# Minibinder design against an Rrf2 family transcriptional regulator

The target was an Rrf2 family transcriptional regulator from Phycisphaerales.

Target sequence: MYGRQTEAAIASVSRLAEVYDDKVLFTASAIARNRNLSQPSVAKVMSVLAQAGLVEGTPGPGGGFRLAVHPSQITLRDVYVLFEREEPEKIDCPFGGGRCGGDNPCPLHNSLVEVKDVMERVLNTTTFDEFRVKYNQKKAQDPDSSSL

Starting binder sequence: NPDDEDDTVTDRLIRELLEAFERLRAAMIAYLDEEAGDDKKLRRRLIRFVRRLRRKIMRFVHPVRGSDDDQ

Predicted structure:
Amino acid sequence: MYGRQTEAAIASVSRLAEVYDDKVLFTASAIARNRNLSQPSVAKVMSVLAQAGLVEGTPGPGGGFRLAVHPSQITLRDVYVLFEREEPEKIDCPFGGGRCGGDNPCPLHNSLVEVKDVMERVLNTTTFDEFRVKYNQKKAQDPDSSSL
Amino acid sequence: NPDDEDDTVTDRLIRELLEAFERLRAAMIAYLDEEAGDDKKLRRRLIRFVRRLRRKIMRFVHPVRGSDDDQ
């Protein structure tokens, strides 16, 4: 999940989610500038996201990208699976089980399962709607809308 | 980064993830101090594994945080 494309994709979708209620289109350049990413990186991930139906682009002057679905319908996992291979198999213990007497858990095994379980919860339960809500709340509390 | 005005469910889960990783790292250190003995190959493998996992976690966390953490 941890490739540069995945990072760029999550950052880009989060930006489009933030402004979802403003009904604005953002070019790949605008997203890249806002998120301190390169334009080619954003353009590449936008193509994949559009092919997956998560974003839509409008060509021509005044064109750009927007989310194709409401941010509450997009989990982190929905973006993650487009750019990452599936997780390695169940072998998460660096001892491979044999060092710990077969299937007996070692001290690291329990901690590894805990990390994996929290990562899975983040992937499955986090939607991009949280970015929209937080952005709208900050905008209402600080009316410095000129930053748009 | 100021304390977020409203912690999201995601912010709490990310904090939980980082805490779980720190417990893993502490467990590795304790194991290396008490149990690994002179097994240099195992020692190197464990350290490399945890280091790689940390990088994966930080790449995962970086884009999900609301405020950019440029550390």
């Amino acid at each position: 999940m941890y490739g540069r494309q995945t990072e760029a994709a999550i950052a880009s979708v989060s930006r489009l989610a933030e402004v979802y209620d403003d009904k604005v289109l953002f070019t790949a350049s605008a997203i890249a500038r806002n998120r301190n990413l390169s334009q080619p990186s954003v353009a590449k991930v936008m193509s994949v996201l559009a092919q997956a139906g998560l974003v839509e682009g409008t060509p021509g002057p005044g064109g750009g990208f927007r989310l194709a679905v409401h941010p509450s319908q997009i989990t982190l996992r929905d973006v993650y699976v487009l750019f990452e291979r599936e997780e390695p198999e169940k072998i998460d213990c660096p001892f491979g089980g044999g060092r710990c007497g077969g299937d007996n858990p070692c001290p690291l095994h329990n901690s590894l399962v805990e990390v994996k379980d929290v990562m899975e919860r983040v992937l499955n339960t986090t939607t991009f709607d949280e970015f929209r809500v937080k952005y709208n709340q900050k905008k209402a509390q600080d009316p410095d809308s000129s930053s748009l | 980064n100021p304390d977020d005005e409203d912690d999201t469910v995601t912010d709490r889960l990310i904090r939980e993830l980082l805490e779980a990783f720190e417990r893993l790292r502490a467990a590795m250190i304790a194991y290396l101090d008490e149990e690994a003995g002179d097994d240099k190959k195992l020692r190197r493998r464990l350290i490399r594994f945890v280091r790689r996992l940390r990088r994966k976690i930080m790449r995962f966390v970086h884009p999900v945080r609301g405020s950019d953490d440029d550390q």

All structures and binding effects here were computed and would need experimental confirmation.

## The target's helical face and Pro94 loop

Round 1 introduced p.Leu17Ile, p.Leu24His and p.Arg59Tyr into the binder. On its second helix, Leu17 had rested against target Val118 and Met119, and Leu24 against target Leu108, Ser111 and Leu112. On its third, Arg59 had sat near the like-charged target Arg4. The bottom line was much poorer predicted binding. No reliable bound structure emerged, so contacts could not explain the loss, though a polar histidine among leucines may have contributed.

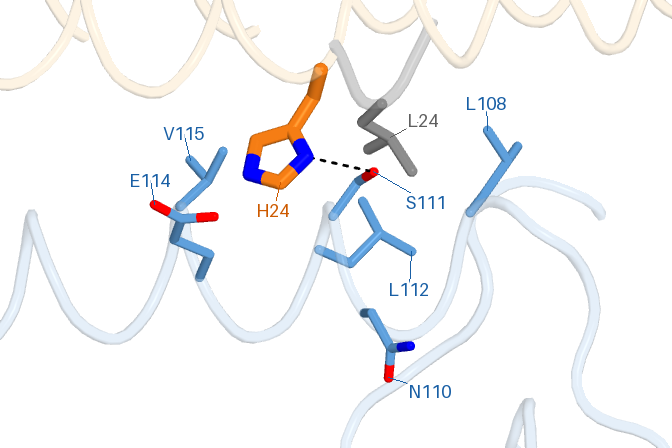
The p.Leu24His site, with the old side chain gray, the new one orange, and target residues including Leu108, Ser111 and Leu112 blue. The close-ups each come from a single predicted structure, whose polar contacts are dashed; the discussion ignores those that don't recur across predictions.

Round 2 applied p.Asp11Asn and p.Phe21Arg to the same parent sequence. Binder Asp11 had lacked a stable partner, and Phe21 had only grazed target Val115. The computed call was no real difference. The binder shifted, with Asn11 brushing target Lys134 and Arg21 brushing target Val115. Both positions seemed peripheral enough to accept different chemistry.

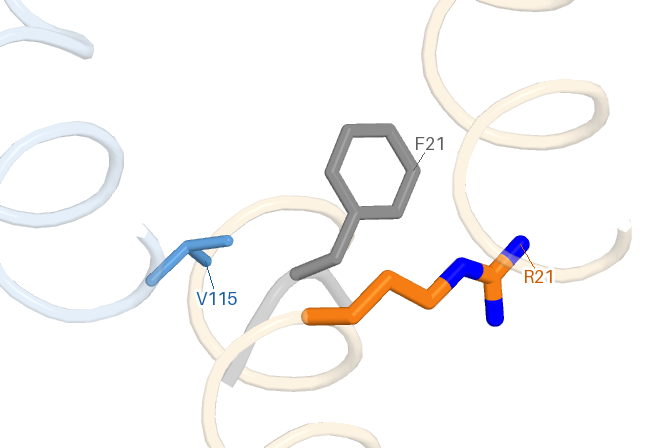
Binder mutation p.Phe21Arg beside target Val115.

Round 3 combined p.Ala20Ile, p.Arg45Glu and p.Phe49Pro. Binder Ala20 had touched target Glu114 and Val115, Arg45 had hydrogen-bonded to the backbone of target Pro94, and Phe49 had covered target Pro94 and Leu112. The predicted outcome was a loss of binding. The binder moved: Ile20 met target Ser111, Glu114 and Val118, Glu45 had no lasting contact, and Pro49 kept only target Pro94. Crowding, the missing hydrogen bond or a proline within the third helix could each have been responsible.

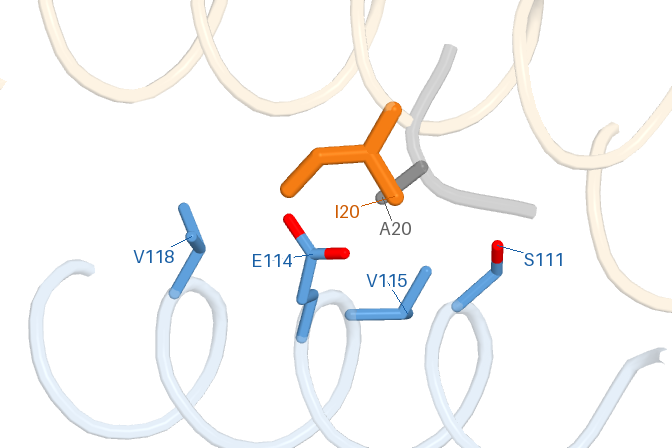
Binder mutation p.Ala20Ile among target Ser111, Glu114, Val115 and Val118.

Round 4 tried p.Asp6Ser, p.Leu24Ala and p.Phe60Asn. Binder Asp6 had been free of the target, Leu24 had occupied the patch around target Leu108, and Phe60 had nestled among target Tyr2, Leu76, Val122 and Leu123. With these mutations made, the binder was expected to bind worse. Ser6 stayed free, Ala24 reached only target Ser111, and Asn60 hydrogen-bonded to target Tyr80. That bond probably could not repay the removal of two large hydrophobic side chains.

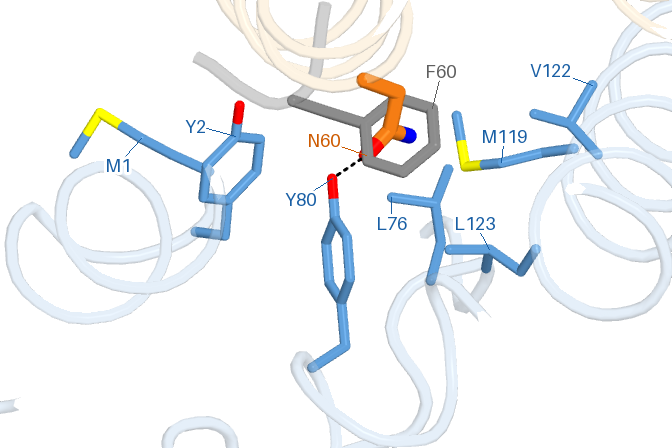
Binder mutation p.Phe60Asn with target Tyr2, Leu76, Tyr80, Val122 and Leu123.

## Around target Thr126 and the target's N-terminus

Round 5 brought p.Thr10Tyr, p.Arg23Asn and p.Leu46Ile. Binder Thr10 had hydrogen-bonded to target Thr126 and Glu130, Arg23 had formed a salt bridge with target Glu114, and Leu46 had touched target Pro94, Phe95 and Leu108. Carrying these mutations, the binder was predicted to attach about as firmly. Tyr10 lay against the same partners without the hydrogen bonds, Asn23 hydrogen-bonded to target Glu114, and Ile46 retained target Phe95. Each replacement apparently preserved enough of the old role.

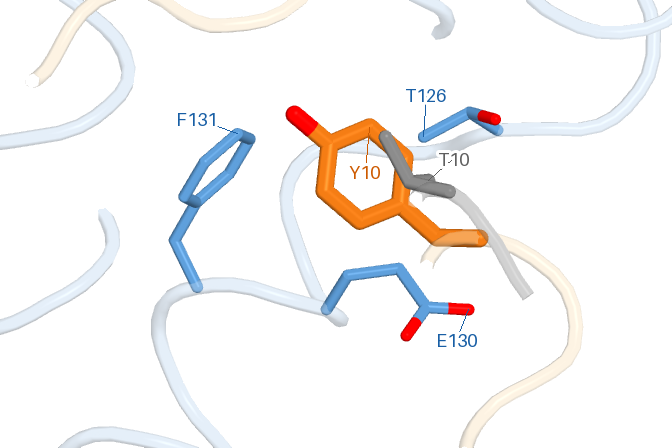
Binder mutation p.Thr10Tyr near target Thr126, Glu130 and Phe131.

Round 6 tested p.Asp11Tyr, p.Lys56Glu and p.Pro63Phe. Binder Asp11 had made no lasting contact, Lys56 had skimmed target Tyr2, and Pro63 had leaned on target Ile10. The modelled consequence for complex formation was negligible. Tyr11 remained unengaged, Glu56 met target Met1, and Phe63 lay against target Tyr2 and Glu7, which suggested an even exchange of contacts.

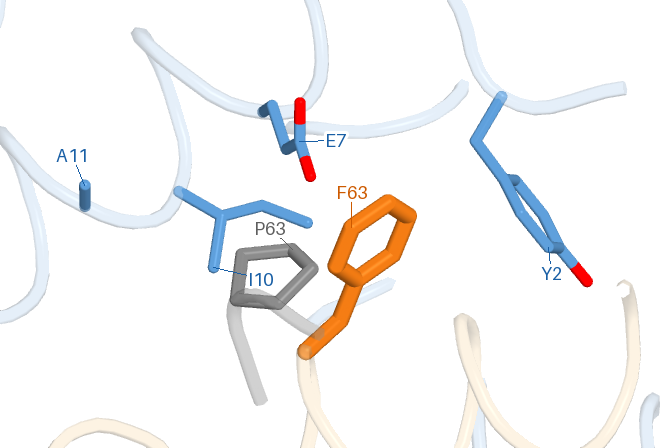
Binder mutation p.Pro63Phe with target Tyr2, Glu7, Ile10 and Ala11.

Round 7 made p.Val9His, early in the second helix, and p.Asp68Pro, in the tail, still on the starting sequence. Neither old residue had engaged the target consistently. The bottom line was improved predicted binding, and this design became the parent sequence. His9 rested on target Thr125 and hydrogen-bonded to it, while Pro68 stayed clear. Binder Phe49 also gained target Ile91, and binder Pro63 gained target Ala11. A broader interface may have helped, but neither mutation was tested alone.

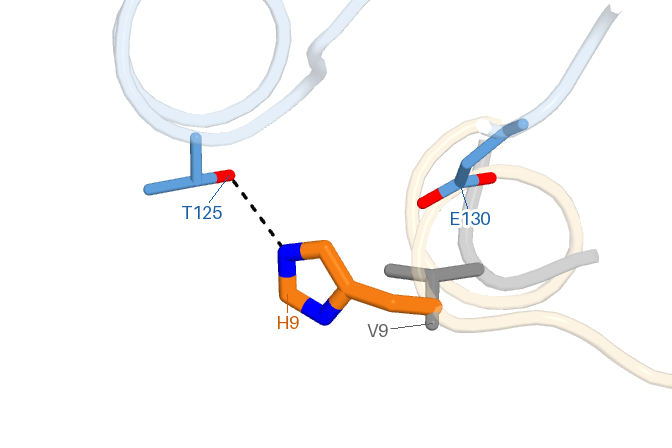
Binder mutation p.Val9His beside target Thr125 and Glu130.

## The target helix from Leu108 to Val122

Round 8 paired p.Leu24Pro with p.Leu53Glu. Binder Leu24 had contacted target Leu108, Ser111, Leu112 and Val115, whereas Leu53 had just reached target Leu112. The computed call was far worse binding. Pro24 lost target Leu108, Glu53 hydrogen-bonded to the backbone of target Met1, and binder Thr10, Leu13 and Ile14 each gave up an interaction. Proline lacks the backbone NH that a helix needs, so distortion was plausible, as was a cost from placing glutamate near a hydrophobic surface.

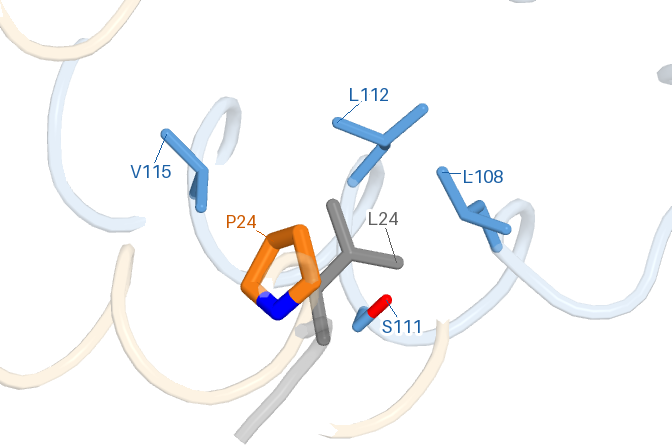
Binder mutation p.Leu24Pro against target Leu108, Ser111, Leu112 and Val115.

Round 9 introduced p.Leu17Phe and p.Asp70Glu. Binder Leu17 had sat against target Val118 and Met119, while Asp70, in the tail, had no regular partner. The predicted outcome was a loss of binding. Glu70 stayed unengaged, Phe17 moved onto target Val115, and binder Ile14 and Phe60 both lost target Val122. The likeliest reading was that the ring fitted poorly in the leucine's space and disturbed nearby packing.

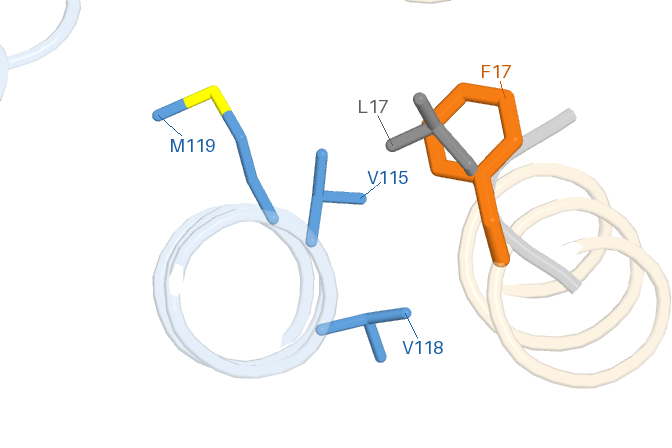
Binder mutation p.Leu17Phe among target Val115, Val118 and Met119.

## The two ends of the interface

Round 10 combined p.Thr8Ser, p.Pro63Val and p.Asp69Pro. Binder Thr8 had hydrogen-bonded to target Glu130, Pro63 had touched target Glu7, Ile10 and Ala11, and Asp69 had been free. With these mutations made, the binder was expected to bind about equally well. Ser8 kept the hydrogen bond, Val63 kept only target Ile10, and Pro69 found no partner. A hydroxyl at position 8 and a nonpolar side chain at 63 seemed sufficient.

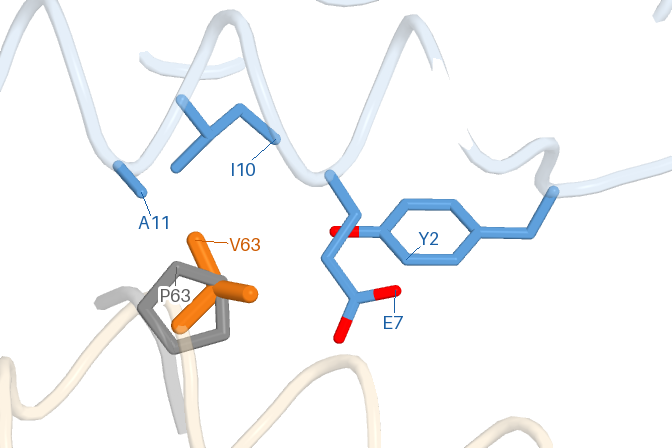
Binder mutation p.Pro63Val with target Tyr2, Glu7, Ile10 and Ala11.

Round 11 tried p.Leu24Met, p.Ala27Gln and p.Arg65Lys. Binder Leu24 had covered target Leu108, Ser111, Leu112 and Val115, Ala27 had grazed target Leu108 and Ser111, and Arg65 had lacked a stable contact. Carrying these mutations, the binder was predicted to attach with similar firmness. Met24 kept all but target Val115, Gln27 hydrogen-bonded to target Ser111, and Lys65 remained free. Flexible, hydrophobic methionine probably stood in for leucine, and the added bond brought no evident net benefit.

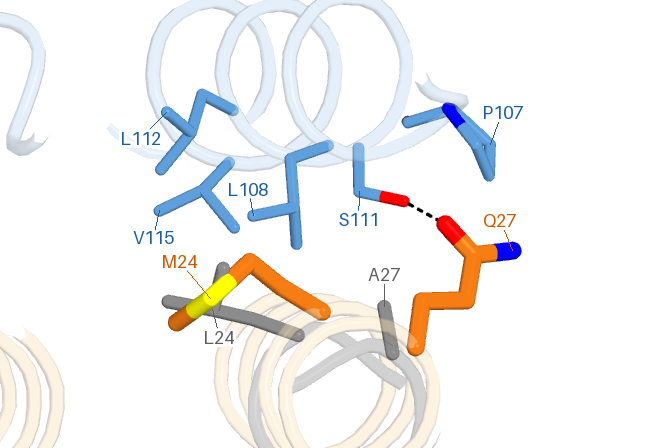
Binder mutations p.Leu24Met and p.Ala27Gln near target Leu108, Ser111 and Leu112.

Round 12 paired p.His9Glu with p.Pro63Val. Binder His9 had hydrogen-bonded to target Thr125, and Pro63 had lain against target Glu7, Ile10 and Ala11. Modelled complex formation was essentially unchanged. Val63 kept those partners, while Glu9 left target Thr125 and merely brushed target Glu130. The histidine's bond therefore looked dispensable, which left the gain in round 7 without a firm explanation, although new contacts with target Met1 and Tyr2 may have compensated here.

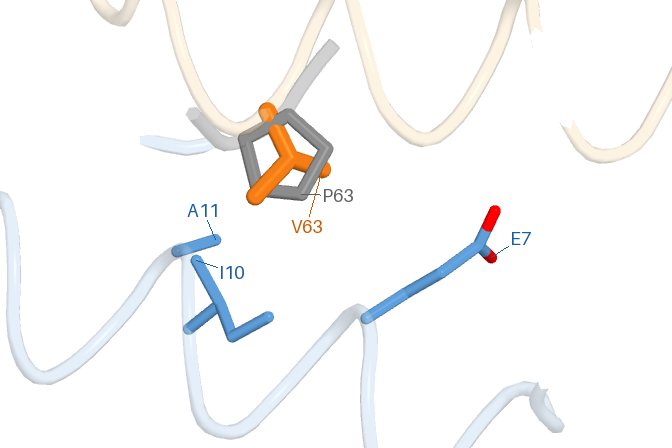
Binder mutation p.Pro63Val beside target Glu7, Ile10 and Ala11.

## Target Phe95 and the adjoining helical face

Round 13 made p.Leu42Phe and p.Leu46Glu in the third helix. Both binder leucines had touched target Phe95, and Leu46 had also touched target Pro94. The bottom line was poorer predicted binding. Both replacements still met target Phe95, but Glu46 lost target Pro94. A carboxylate against this nonpolar stretch of loop was a likely cost, consistent with the earlier tolerance of isoleucine, though the bulkier Phe42 could have contributed.

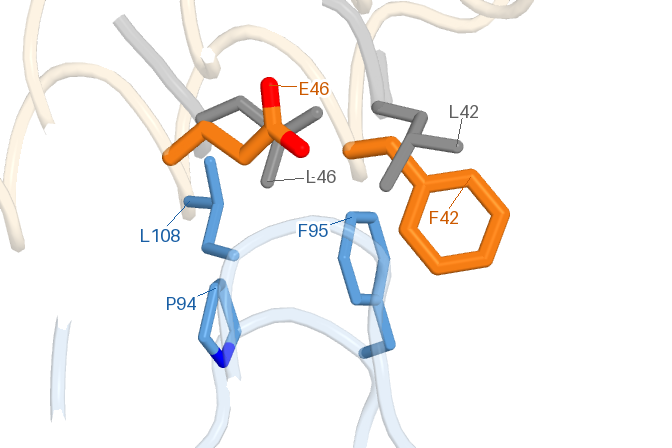
Binder mutations p.Leu46Glu and p.Leu42Phe with target Pro94, Phe95 and Leu108.

Round 14 tested p.Leu13Phe, p.Ile57Tyr and p.Arg59Glu. Binder Leu13 had rested on target Arg121 and Val122, Ile57 had skimmed target Val115 and Met119, and Arg59 had been near target Arg4. The computed call was worse binding. Phe13 kept its partners and Tyr57 engaged its own more fully, but Glu59 approached target Glu7, trading one like-charge pairing for another. Binder Thr8 and Thr10 lost hydrogen bonds to target Glu130 and Thr126, respectively, perhaps because the larger rings pushed that end away.

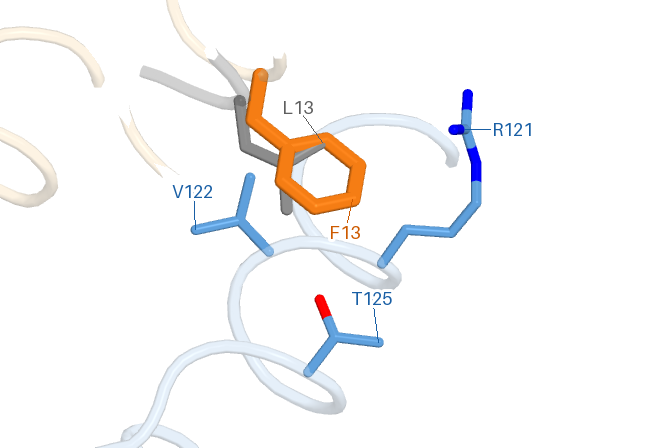
Binder mutation p.Leu13Phe near target Arg121, Val122 and Thr125.

Round 15 combined p.Leu13Phe, p.Leu17Phe and p.Leu42Tyr. Binder Leu13 had contacted target Arg121 and Val122, Leu17 target Val118 and Met119, and Leu42 target Phe95. The predicted outcome was a large loss of binding. Phe13 and Tyr42 retained their partners, but Phe17 again switched to target Val115. The binder shifted, separating its Thr10 from target Thr126 and its Ile14 from target Val122. The combined aromatic bulk probably kept the helices from seating closely.

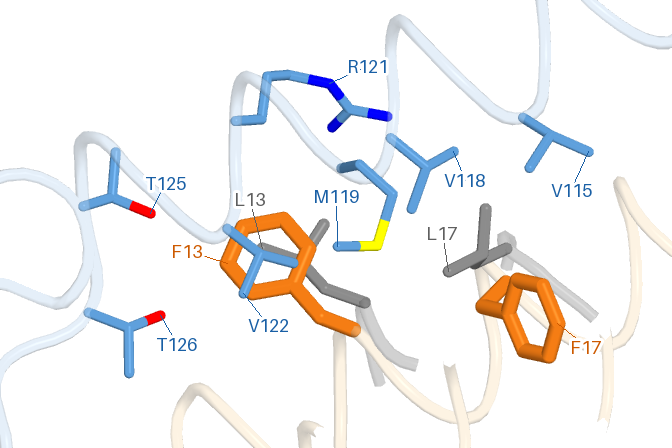
Binder mutations p.Leu13Phe and p.Leu17Phe along target Val115, Val118, Met119, Arg121 and Val122.

Round 16 introduced p.Asp11Gly, p.Leu24Tyr and p.His62Asn. In the parent sequence, Asp11 had formed a salt bridge with target Lys134, Leu24 had covered target Leu108, Ser111, Leu112 and Val115, and His62 had been unengaged. With these mutations made, the binder was expected to bind better, and all three were kept. Gly11 gave up the salt bridge, Tyr24 lay across target Leu108, Ser111 and Leu112, and Asn62 grazed target Glu7. Binder Leu17 gained target Val122, and binder Lys56 hydrogen-bonded to the backbone of target Pro88. The broad tyrosine ring may have suited the leucine patch, but its share could not be separated from the others.

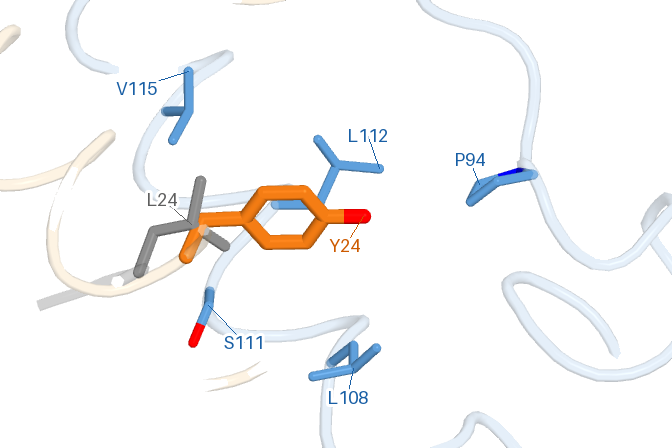
Binder mutation p.Leu24Tyr with target Pro94, Leu108, Ser111, Leu112 and Val115.

## The whole interface

The best design came from round 16 and carried p.Val9His, p.Asp11Gly, p.Leu24Tyr, p.His62Asn and p.Asp68Pro. It was predicted to bind far better than the starting binder, with a confidently modelled interface.

Final binder sequence: NPDDEDDTHTGRLIRELLEAFERYRAAMIAYLDEEAGDDKKLRRRLIRFVRRLRRKIMRFVNPVRGSPDDQ

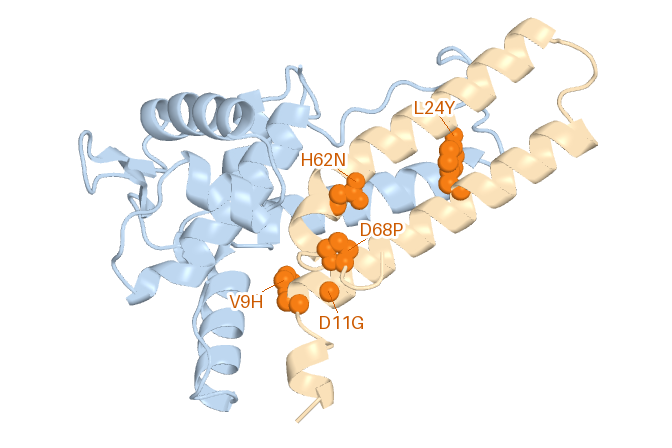
The final complex, with the target pale blue, the binder pale orange and side chains that differ from the start as orange spheres.

The predictions favored two binder helices presenting closely fitted hydrophobic side chains, although grouped mutations made each positional preference an inference. On the second helix, this meant leucines at 13 and 17 against the target's Val118 to Val122 stretch, a small residue at 20, and a sizeable, largely nonpolar one at 24 (tyrosine, leucine or methionine) over target Leu108 and Leu112. On the third, it meant leucine or isoleucine at 46 and phenylalanine at 49 by target Pro94 and Phe95, plus phenylalanine at 60 against target Tyr80, Met119, Val122 and Leu123.

Polar contacts bordered this core, including binder Thr10 with target Glu130, binder Glu16 with target Arg121, binder Arg23 with target Glu114, and binder Arg59 with target Glu84. Binder positions 9, 10, 11, 23 and 63 and the tail tolerated substitution. The predictions disfavored designs with proline at 24 or 49, isoleucine or phenylalanine at 17, aromatic rings at 13 or 42, alanine or histidine at 24, or a charged or small polar side chain at 46 or 60.